The starting design was an 86-residue helical minibinder set against an ASCH domain-containing protein from an unclassified Caudoviricetes virus. The target sequence may represent just one domain of that protein.

Target: MLLHSDTITLFSRVRGARGQADTTWARHVLGGVKVEAKTAMTPGTTGDVPGHYVLLLVPKASIGALAYATPEVYQAADDRSGLIAFQPGDYFCRGEHDWAEYDALCKATECHRITSCAWFPLIAHFEVTAS

Starting design: SRRRRAREQIARALRFLDYYVIRNSGGDFSRGEKEEIVRDFIRAAREAGIPEDLIREGVEMLLAALDPERYAEFERRLEEAKRRAR

Predicted complex (target, then binder):
Amino acid sequence: MLLHSDTITLFSRVRGARGQADTTWARHVLGGVKVEAKTAMTPGTTGDVPGHYVLLLVPKASIGALAYATPEVYQAADDRSGLIAFQPGDYFCRGEHDWAEYDALCKATECHRITSCAWFPLIAHFEVTAS
Amino acid sequence: SRRRRAREQIARALRFLDYYVIRNSGGDFSRGEKEEIVRDFIRAAREAGIPEDLIREGVEMLLAALDPERYAEFERRLEEAKRRAR
């Protein structure tokens, strides 16, 4: 178990039913994670241009009894109740929040949109990148 | 190569353990916690197809990392491993 750690709320997209416009969301509160603001340099016309992104470090213990699923497996599953995914287009926010707070947090840029996730098995953890 | 990838995987795992687990926890693990960490590391390394001699090297570093009296040794070995990975 990690000490001196962050808590985040993950909002994962679930595809809408056929013929519906709306996407539904799954919500998970994860403790023992670490949220780090990062700077990346990208080439520009006159030199490198700094960009900011967020790295979320998720130890395997932080997902508890949930089973990790790749985005493809997660979206195809009939029953997602025991699954968790870190999908491109998912969001997380620092702290514990419910759906009533989600929209306000995203408008205030306190939610981070996930761009990628990598799994590292040896000392088991996920590295999740977001904007 | 397969062996270079394996060394990189091990070094990355040990850096994560050091920076985000040991330093955040204060490095005080019970015997049971240490045994579980080592067991899980070996299982994962075998599943990843890492050669047994490299798993043994990784376990030796892992054991040093989890022992407060050997932590300085672990840090020196990790820095050496990072230089060799270049």
């Amino acid at each position: 178990m990690l000490l001196h750690s962050d808590t985040i709320t993950l909002f994962s997209r679930v595809r809408g039913a056929r013929g519906q416009a709306d996407t539904t969301w799954a919500r998970h509160v994860l403790g023992g994670v670490k949220v780090e603001a990062k700077t990346a340099m990208t080439p520009g016309t006159t030199g490198d241009v700094p960009g900011h992104y967020v790295l979320l470090l998720v130890p395997k213990a932080s997902i508890g009894a949930l089973a990790y699923a790749t985005p493809e497996v997660y979206q195809a599953a009939d029953d997602r109740s025991g699954l968790i995914a870190f999908q491109p287009g998912d969001y997380f926010c620092r702290g514990e929040h419910d759906w009533a707070e989600y929209d306000a947090l995203c408008k205030a840029t306190e939610c981070h949109r996930i761009t990628s996730c990598a799994w590292f098995p040896l000392i088991a953890h996920f590295e999740v990148t977001a904007s | 190569s397969r062996r270079r990838r394996a060394r990189e995987q091990i070094a990355r795992a040990l850096r994560f353990l050091d920076y985000y687990v040991i330093r955040n926890s204060g490095g005080d693990f019970s015997r049971g916690e240490k045994e579980e960490i080592v067991r899980d590391f070996i299982r994962a390394a075998r599943e990843a197809g890492i050669p047994e001699d490299l798993i043994r090297e990784g376990v030796e570093m892992l054991l040093a990392a989890l022992d407060p009296e050997r932590y300085a040794e672990f840090e020196r070995r990790l820095e050496e491993a990072k230089r060799r990975a270049r």

Every structure and every effect on binding described here was computed, and none was measured.

The binder's first helix made most of the contact. Its A13, F16 and L17 gathered around I123 in a target loop, with A13 also reaching L122 and F16 reaching H125. Binder R12 lay against the target's F120 and formed a salt bridge with E127. Farther along the helix, Y20 rested on the target's strand residues K34, E36 and L57 and hydrogen-bonded to E36. The binder's F41 and A44 in the second helix, and I50 in the following loop, closed around target L122, and A44 also met P121.

## Step 1: F16T

Applied to the starting design, F16T was predicted to disfavor binding strongly. The phenylalanine had rested against the target's I123 and H125, and with threonine there the binder could not be placed reliably. Threonine is short and branches near the backbone, so it probably could not cover the surface the ring had covered. The starting design was kept.

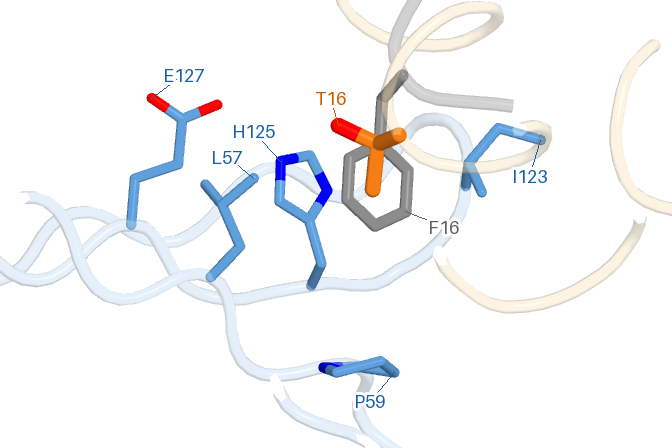
Binder edit F16T, with the old side chain in gray, the new one in orange and the target's L57, P59, I123, H125 and E127 in blue. In every panel, a dashed line is a polar contact in that particular model; some don't hold up in repeat predictions, and the text doesn't count them.

## Step 2: A13V and Y19K

Put simply, A13V with Y19K was expected to make this binder stick much less tightly. No dependable arrangement of the pair emerged. Binder A13 had nestled against the target's L122 and I123, whereas Y19 had made no lasting contact. Valine's extra methyl groups may have crowded a close fit, although the lysine could also have contributed. Both edits were dropped.

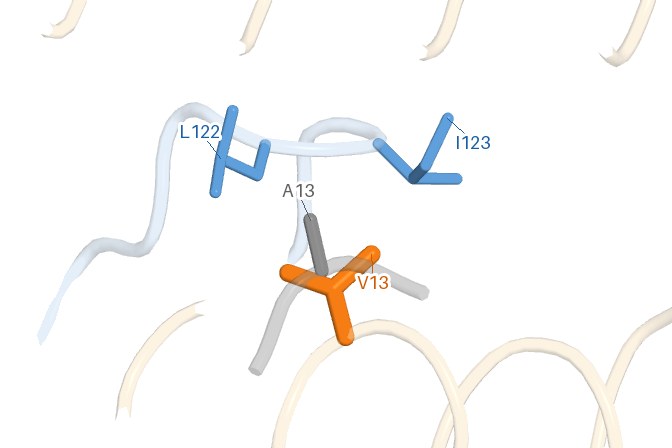
Binder edit A13V beside the target's L122 and I123.

## Step 3: I10V and F16W

The computed result for I10V with F16W was far weaker binding, with no trustworthy bound structure. Binder I10 had only grazed target L122, while F16 lay on I123 and H125. Tryptophan is aromatic too, but its wider double ring may not have fitted the space. Shortening I10 might also have loosened the binder's own packing, so the cause remained open. Neither edit was kept.

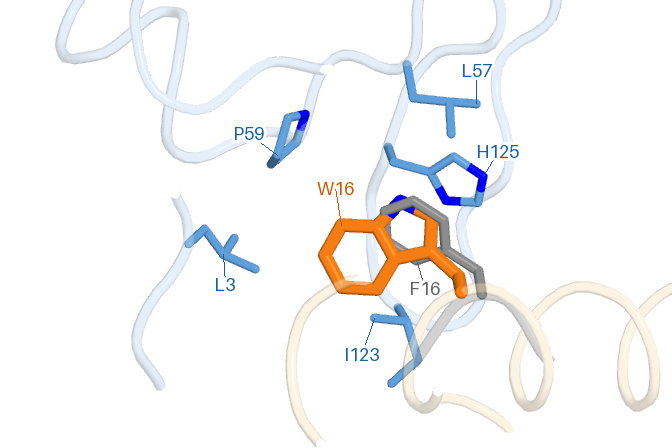
Binder edit F16W among the target's L3, L57, P59, I123 and H125.

## Step 4: S25T

In the starting design, S25T was predicted to be roughly neutral for binding. The serine had brushed the target's M1 and L3, and the threonine brushed L2 and L3 just as lightly. At this loose edge of the interface, an added methyl group apparently had little to gain or disturb. Serine stayed.

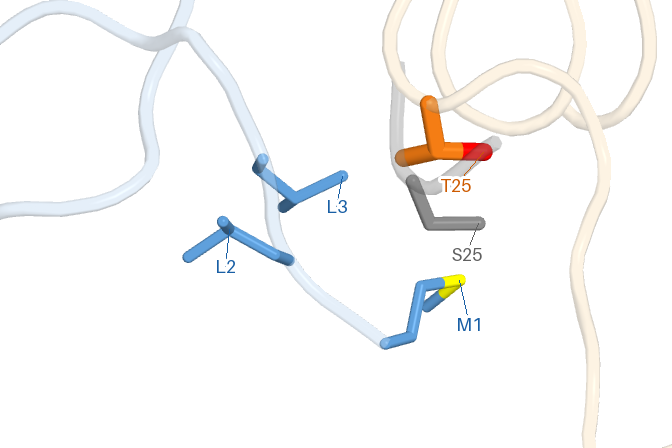
Binder edit S25T near the target's M1, L2 and L3.

## Step 5: N24D and A48E

Together, N24D and A48E were expected to make the binder stick more tightly. Binder N24 had only skimmed the target's L3 and H4, but aspartate settled against H4 and hydrogen-bonded to it. A carboxylate is a good acceptor for a histidine ring's NH. The backbone of binder Y20 also gained a hydrogen bond to H4.

In the second helix, A48 had made no persistent contact, while the longer glutamate reached target P121. Glutamate's methylene groups can lie against a proline ring and leave the charge exposed to water. This step alone could not divide the credit, and both edits were carried into the new best design so far.

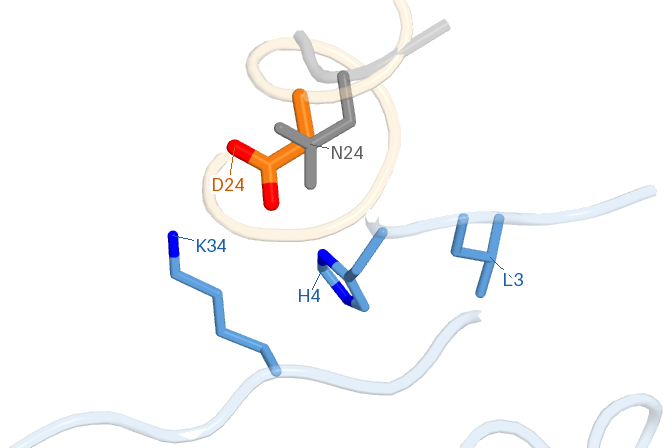
Binder edit N24D with the target's L3, H4 and K34.

## Step 6: Q9F and A13S

For Q9F with A13S, the calculation gave far weaker binding and no reliable placement. Binder Q9 had been at the fringe of target L122, and A13 had sat against L122 and I123. Serine would bring a hydroxyl into that nonpolar contact, and phenylalanine would add bulk next to it. Either could have been responsible, and both were discarded.

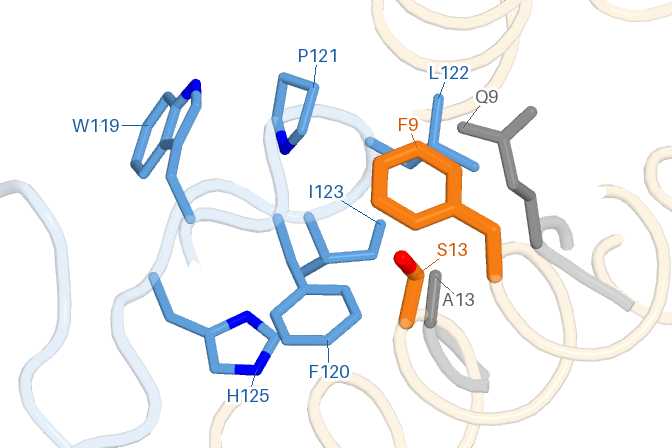
Binder edits A13S and Q9F beside the target's W119, F120, P121, L122, I123 and H125.

## Step 7: F41D

Applied to the best design so far, F41D was predicted to disfavor binding severely. Binder F41 had covered the target's L122 and I123, and without it no convincing complex formed. Aspartate removed a broad nonpolar surface and put a charge beside two aliphatic side chains. Burying that charge without a partner would probably be costly. F41 was retained.

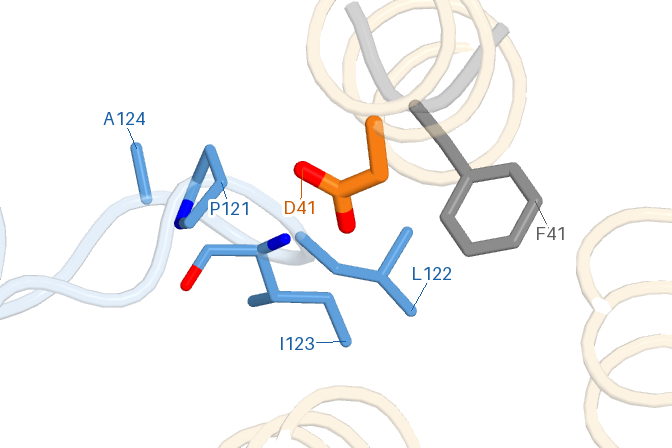
Binder edit F41D facing the target's P121, L122, I123 and A124.

## Step 8: R12Y and F16L

In the model, R12Y with F16L made the binder stick far less tightly, and its position on the target became uncertain. Binder R12 had both lain against target F120 and paired with E127, and tyrosine could not supply that salt bridge. Binder F16 had by now been touching the target's L57, I123 and H125. Leucine is also hydrophobic, but lacks the ring's reach and flat face. Either loss might explain the result, and neither edit went forward.

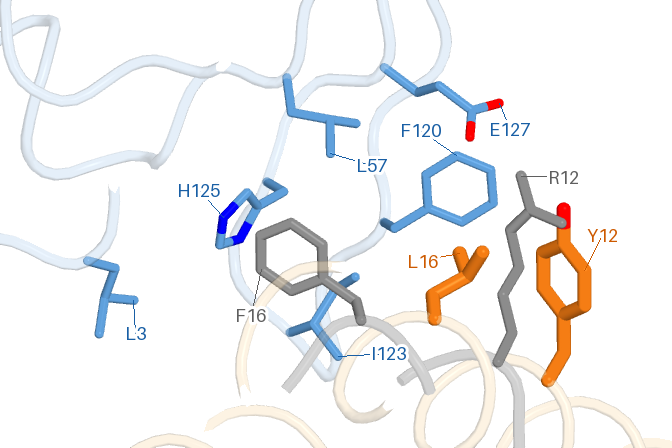
Binder edits F16L and R12Y with the target's L3, L57, F120, I123, H125 and E127.

## Step 9: R15E

Computed binding for R15E was essentially unaltered. Neither arginine nor glutamate made sustained contact with the target, which probably explains why a full charge reversal mattered so little. Although it lay next to F16 in the sequence, this binder position contributed little. R15 stayed.

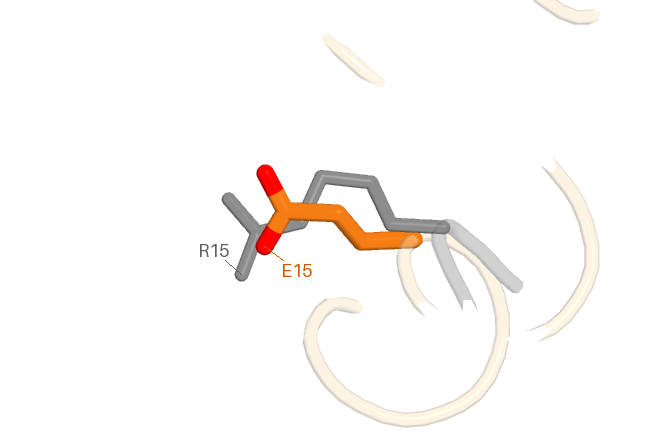
Binder edit R15E, with no target residue close enough to be drawn.

## Step 10: A13V and E48Y

Introduced into the best design so far, A13V with E48Y was predicted to disfavor binding heavily. No credible bound arrangement was found. The edits disturbed A13's fit against the target's L122 and I123 and E48's contact with P121. Every substitution at binder position 13 had now accompanied a large predicted loss, suggesting a tight nonpolar space suited to alanine, though none had been tested alone. Both edits were set aside.

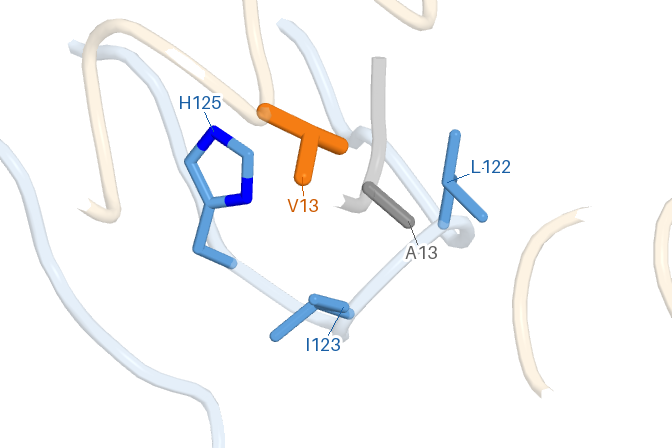
Binder edit A13V next to the target's L122, I123 and H125.

## Step 11: E48A

On its own, E48A was expected to make the binder stick less tightly. Returning to alanine removed the contact with target P121, presumably because a methyl group could not reach it. Since D24 remained in place, this reversal showed that the glutamate made its own contribution to the predicted binding. Reverting one member of a pair is a useful way to test its role. E48 was kept.

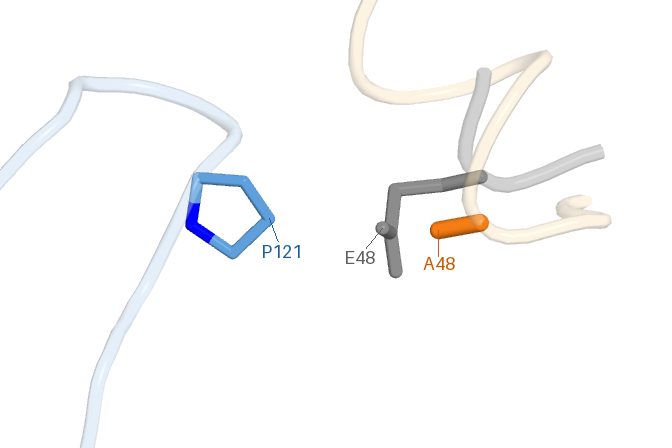
Binder edit E48A near the target's P121.

## Step 12: A45L

For A45L, the computation gave much weaker binding. The alanine had only just reached target L122, and leucine made fuller contact with it. Elsewhere, binder R15 gained a salt bridge with target E127, and binder Y19 hydrogen-bonded to K38 and leaned on L55.

However, binder Y20 lost its backbone hydrogen bond to target H4, along with its hydrogen bond and packing with E36. The bulkier leucine may have levered the binder away from those contacts. A fuller local contact had come with a poorer interface overall, and A45 stayed.

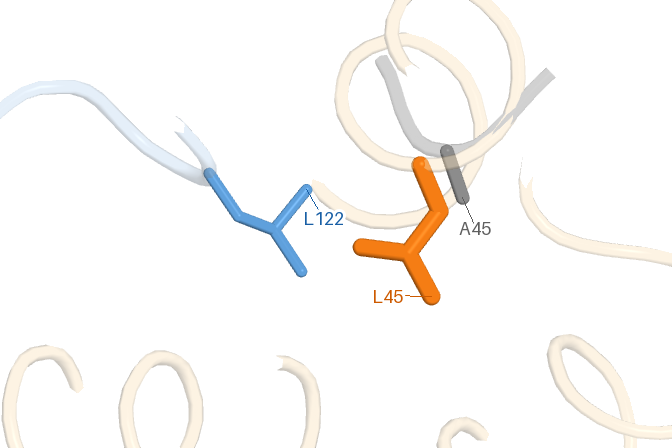
Binder edit A45L at the target's L122, with the old binder laid onto the new pose.

## Step 13: Y20R and F41M

Applied to the best design so far, Y20R with F41M was predicted to disfavor binding. Binder Y20 had lain across the target's H4, K34, E36 and L57, hydrogen-bonding to E36 and, through its backbone, to H4. Arginine gave these up and touched P59 instead. Methionine at binder position 41 kept target I123 but lost L122.

The binder shifted, bringing its F16 to target P59 and its Y19 to L57. Its D24 lost the hydrogen bond to H4, and its R15 came near the like-charged target K38. Flexible chains seemed to hold the orientation less well than the rings had, though their separate effects were unknown. Neither edit was kept.

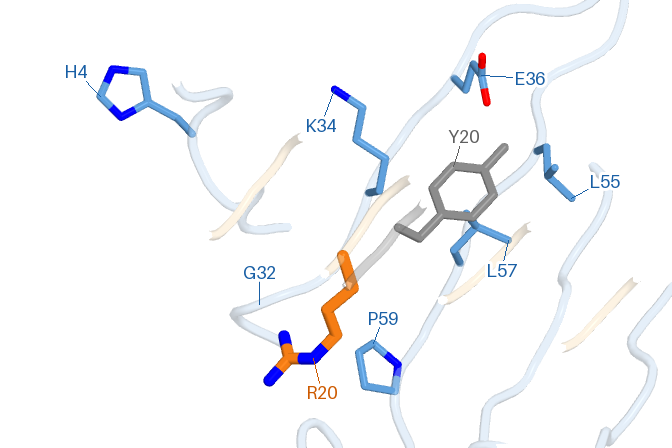
Binder edit Y20R with the target's H4, G32, K34, E36, L55, L57 and P59.

## Step 14: Y20Q and L62W

The combination of Y20Q and L62W was expected to make the binder stick far less tightly, and it yielded no dependable complex. Glutamine can form hydrogen bonds, but it probably could not replace the binder's tyrosine ring across the target's H4, K34, E36 and L57. L62, in the binder's third helix, had only glanced off target I123, and tryptophan there might have crowded the interface or the binder's core. Both edits were dropped.

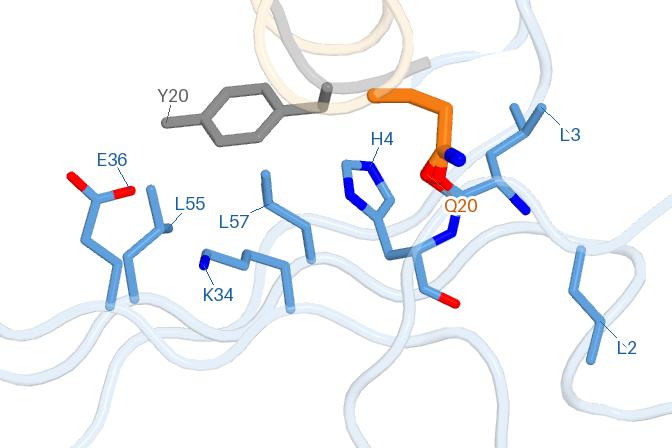
Binder edit Y20Q among the target's L2, L3, H4, K34, E36, L55 and L57.

## Step 15: F16Y

The computed result for F16Y was far tighter binding. Tyrosine preserved the ring's contacts with the target's L57, I123 and H125, and it also met H4 and hydrogen-bonded to it. Binder E33 gained contact with target M1, while binder D24 lost its packing and hydrogen bond with H4.

Threonine, leucine and tryptophan had all changed the side chain's shape, the last two alongside other edits. Tyrosine kept the six-membered ring and added a hydroxyl within reach of a partner, which plausibly explains the gain. F16Y joined N24D and A48E in the best design so far.

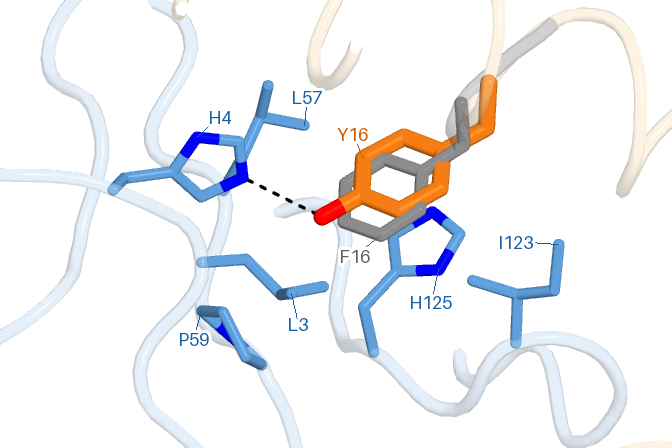
Binder edit F16Y with the target's L3, H4, L57, P59, I123 and H125.

## Step 16: S25T and R31E

Added to the best design so far, S25T with R31E was predicted to leave binding about the same. Binder S25 now had a hydrogen bond to target H4, whereas threonine only brushed L3. Binder position 31 stayed clear of the target with either charge. Binder Y20 also lost its hydrogen bond and packing with target E36. The contacts did not explain why these losses cost so little. Neither edit was adopted.

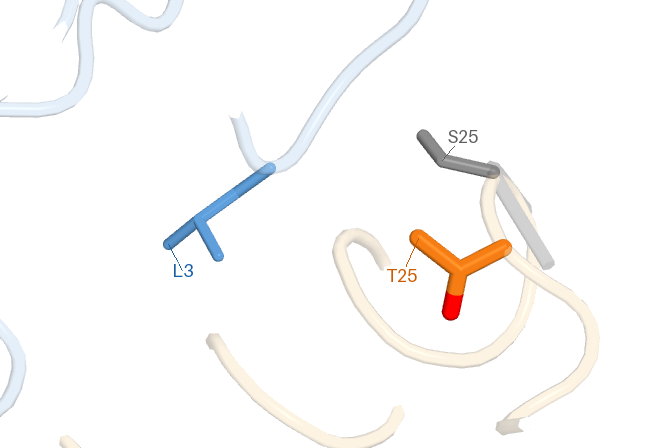
Binder edit S25T near the target's L3, with the old binder laid onto the new pose.

## The final design and the target's preferences

The best design overall came from step 15 and carried F16Y, N24D and A48E. Its interface was modelled with confidence, and its predicted binding was far stronger than that of the start.

Final design: SRRRRAREQIARALRYLDYYVIRDSGGDFSRGEKEEIVRDFIRAAREEGIPEDLIREGVEMLLAALDPERYAEFERRLEEAKRRAR

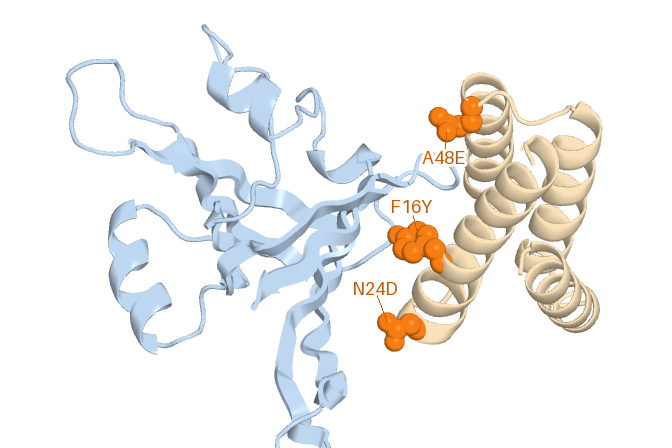
The whole final complex, with the target in pale blue, the binder in pale orange and the side chains that differ from the start as orange spheres.

The predictions favored a close nonpolar fit around the target's L122 and I123, supplied by binder A13, L17, F41, A44 and I50. Beside it, they favored a side chain long enough to reach target P121, as binder E48 did. The largest predicted gain came from tyrosine at binder position 16, covering the target's L57, I123 and H125 while hydrogen-bonding to H4.

Binder Y20, on the target's E36 and L57, and R12, on F120 and E127, also appeared worth keeping, though each was only replaced alongside another edit. In the final model, binder D24 formed a salt bridge with target K34 and S25 hydrogen-bonded to H4, while V21, F29, E33 and I37 covered the target's L3 and M1. Charge reversals at binder positions 15 and 31 made little predicted difference.

The predictions argued against a small polar residue at binder position 16, a negative charge at 41, extra bulk at 45 and shortening 48 to alanine. Less directly, they argued against changing A13 or giving up the ring at 20. They favored small side chains where the fit was tight, aromatic rings over the broader surfaces, and polar groups where the target offered a partner.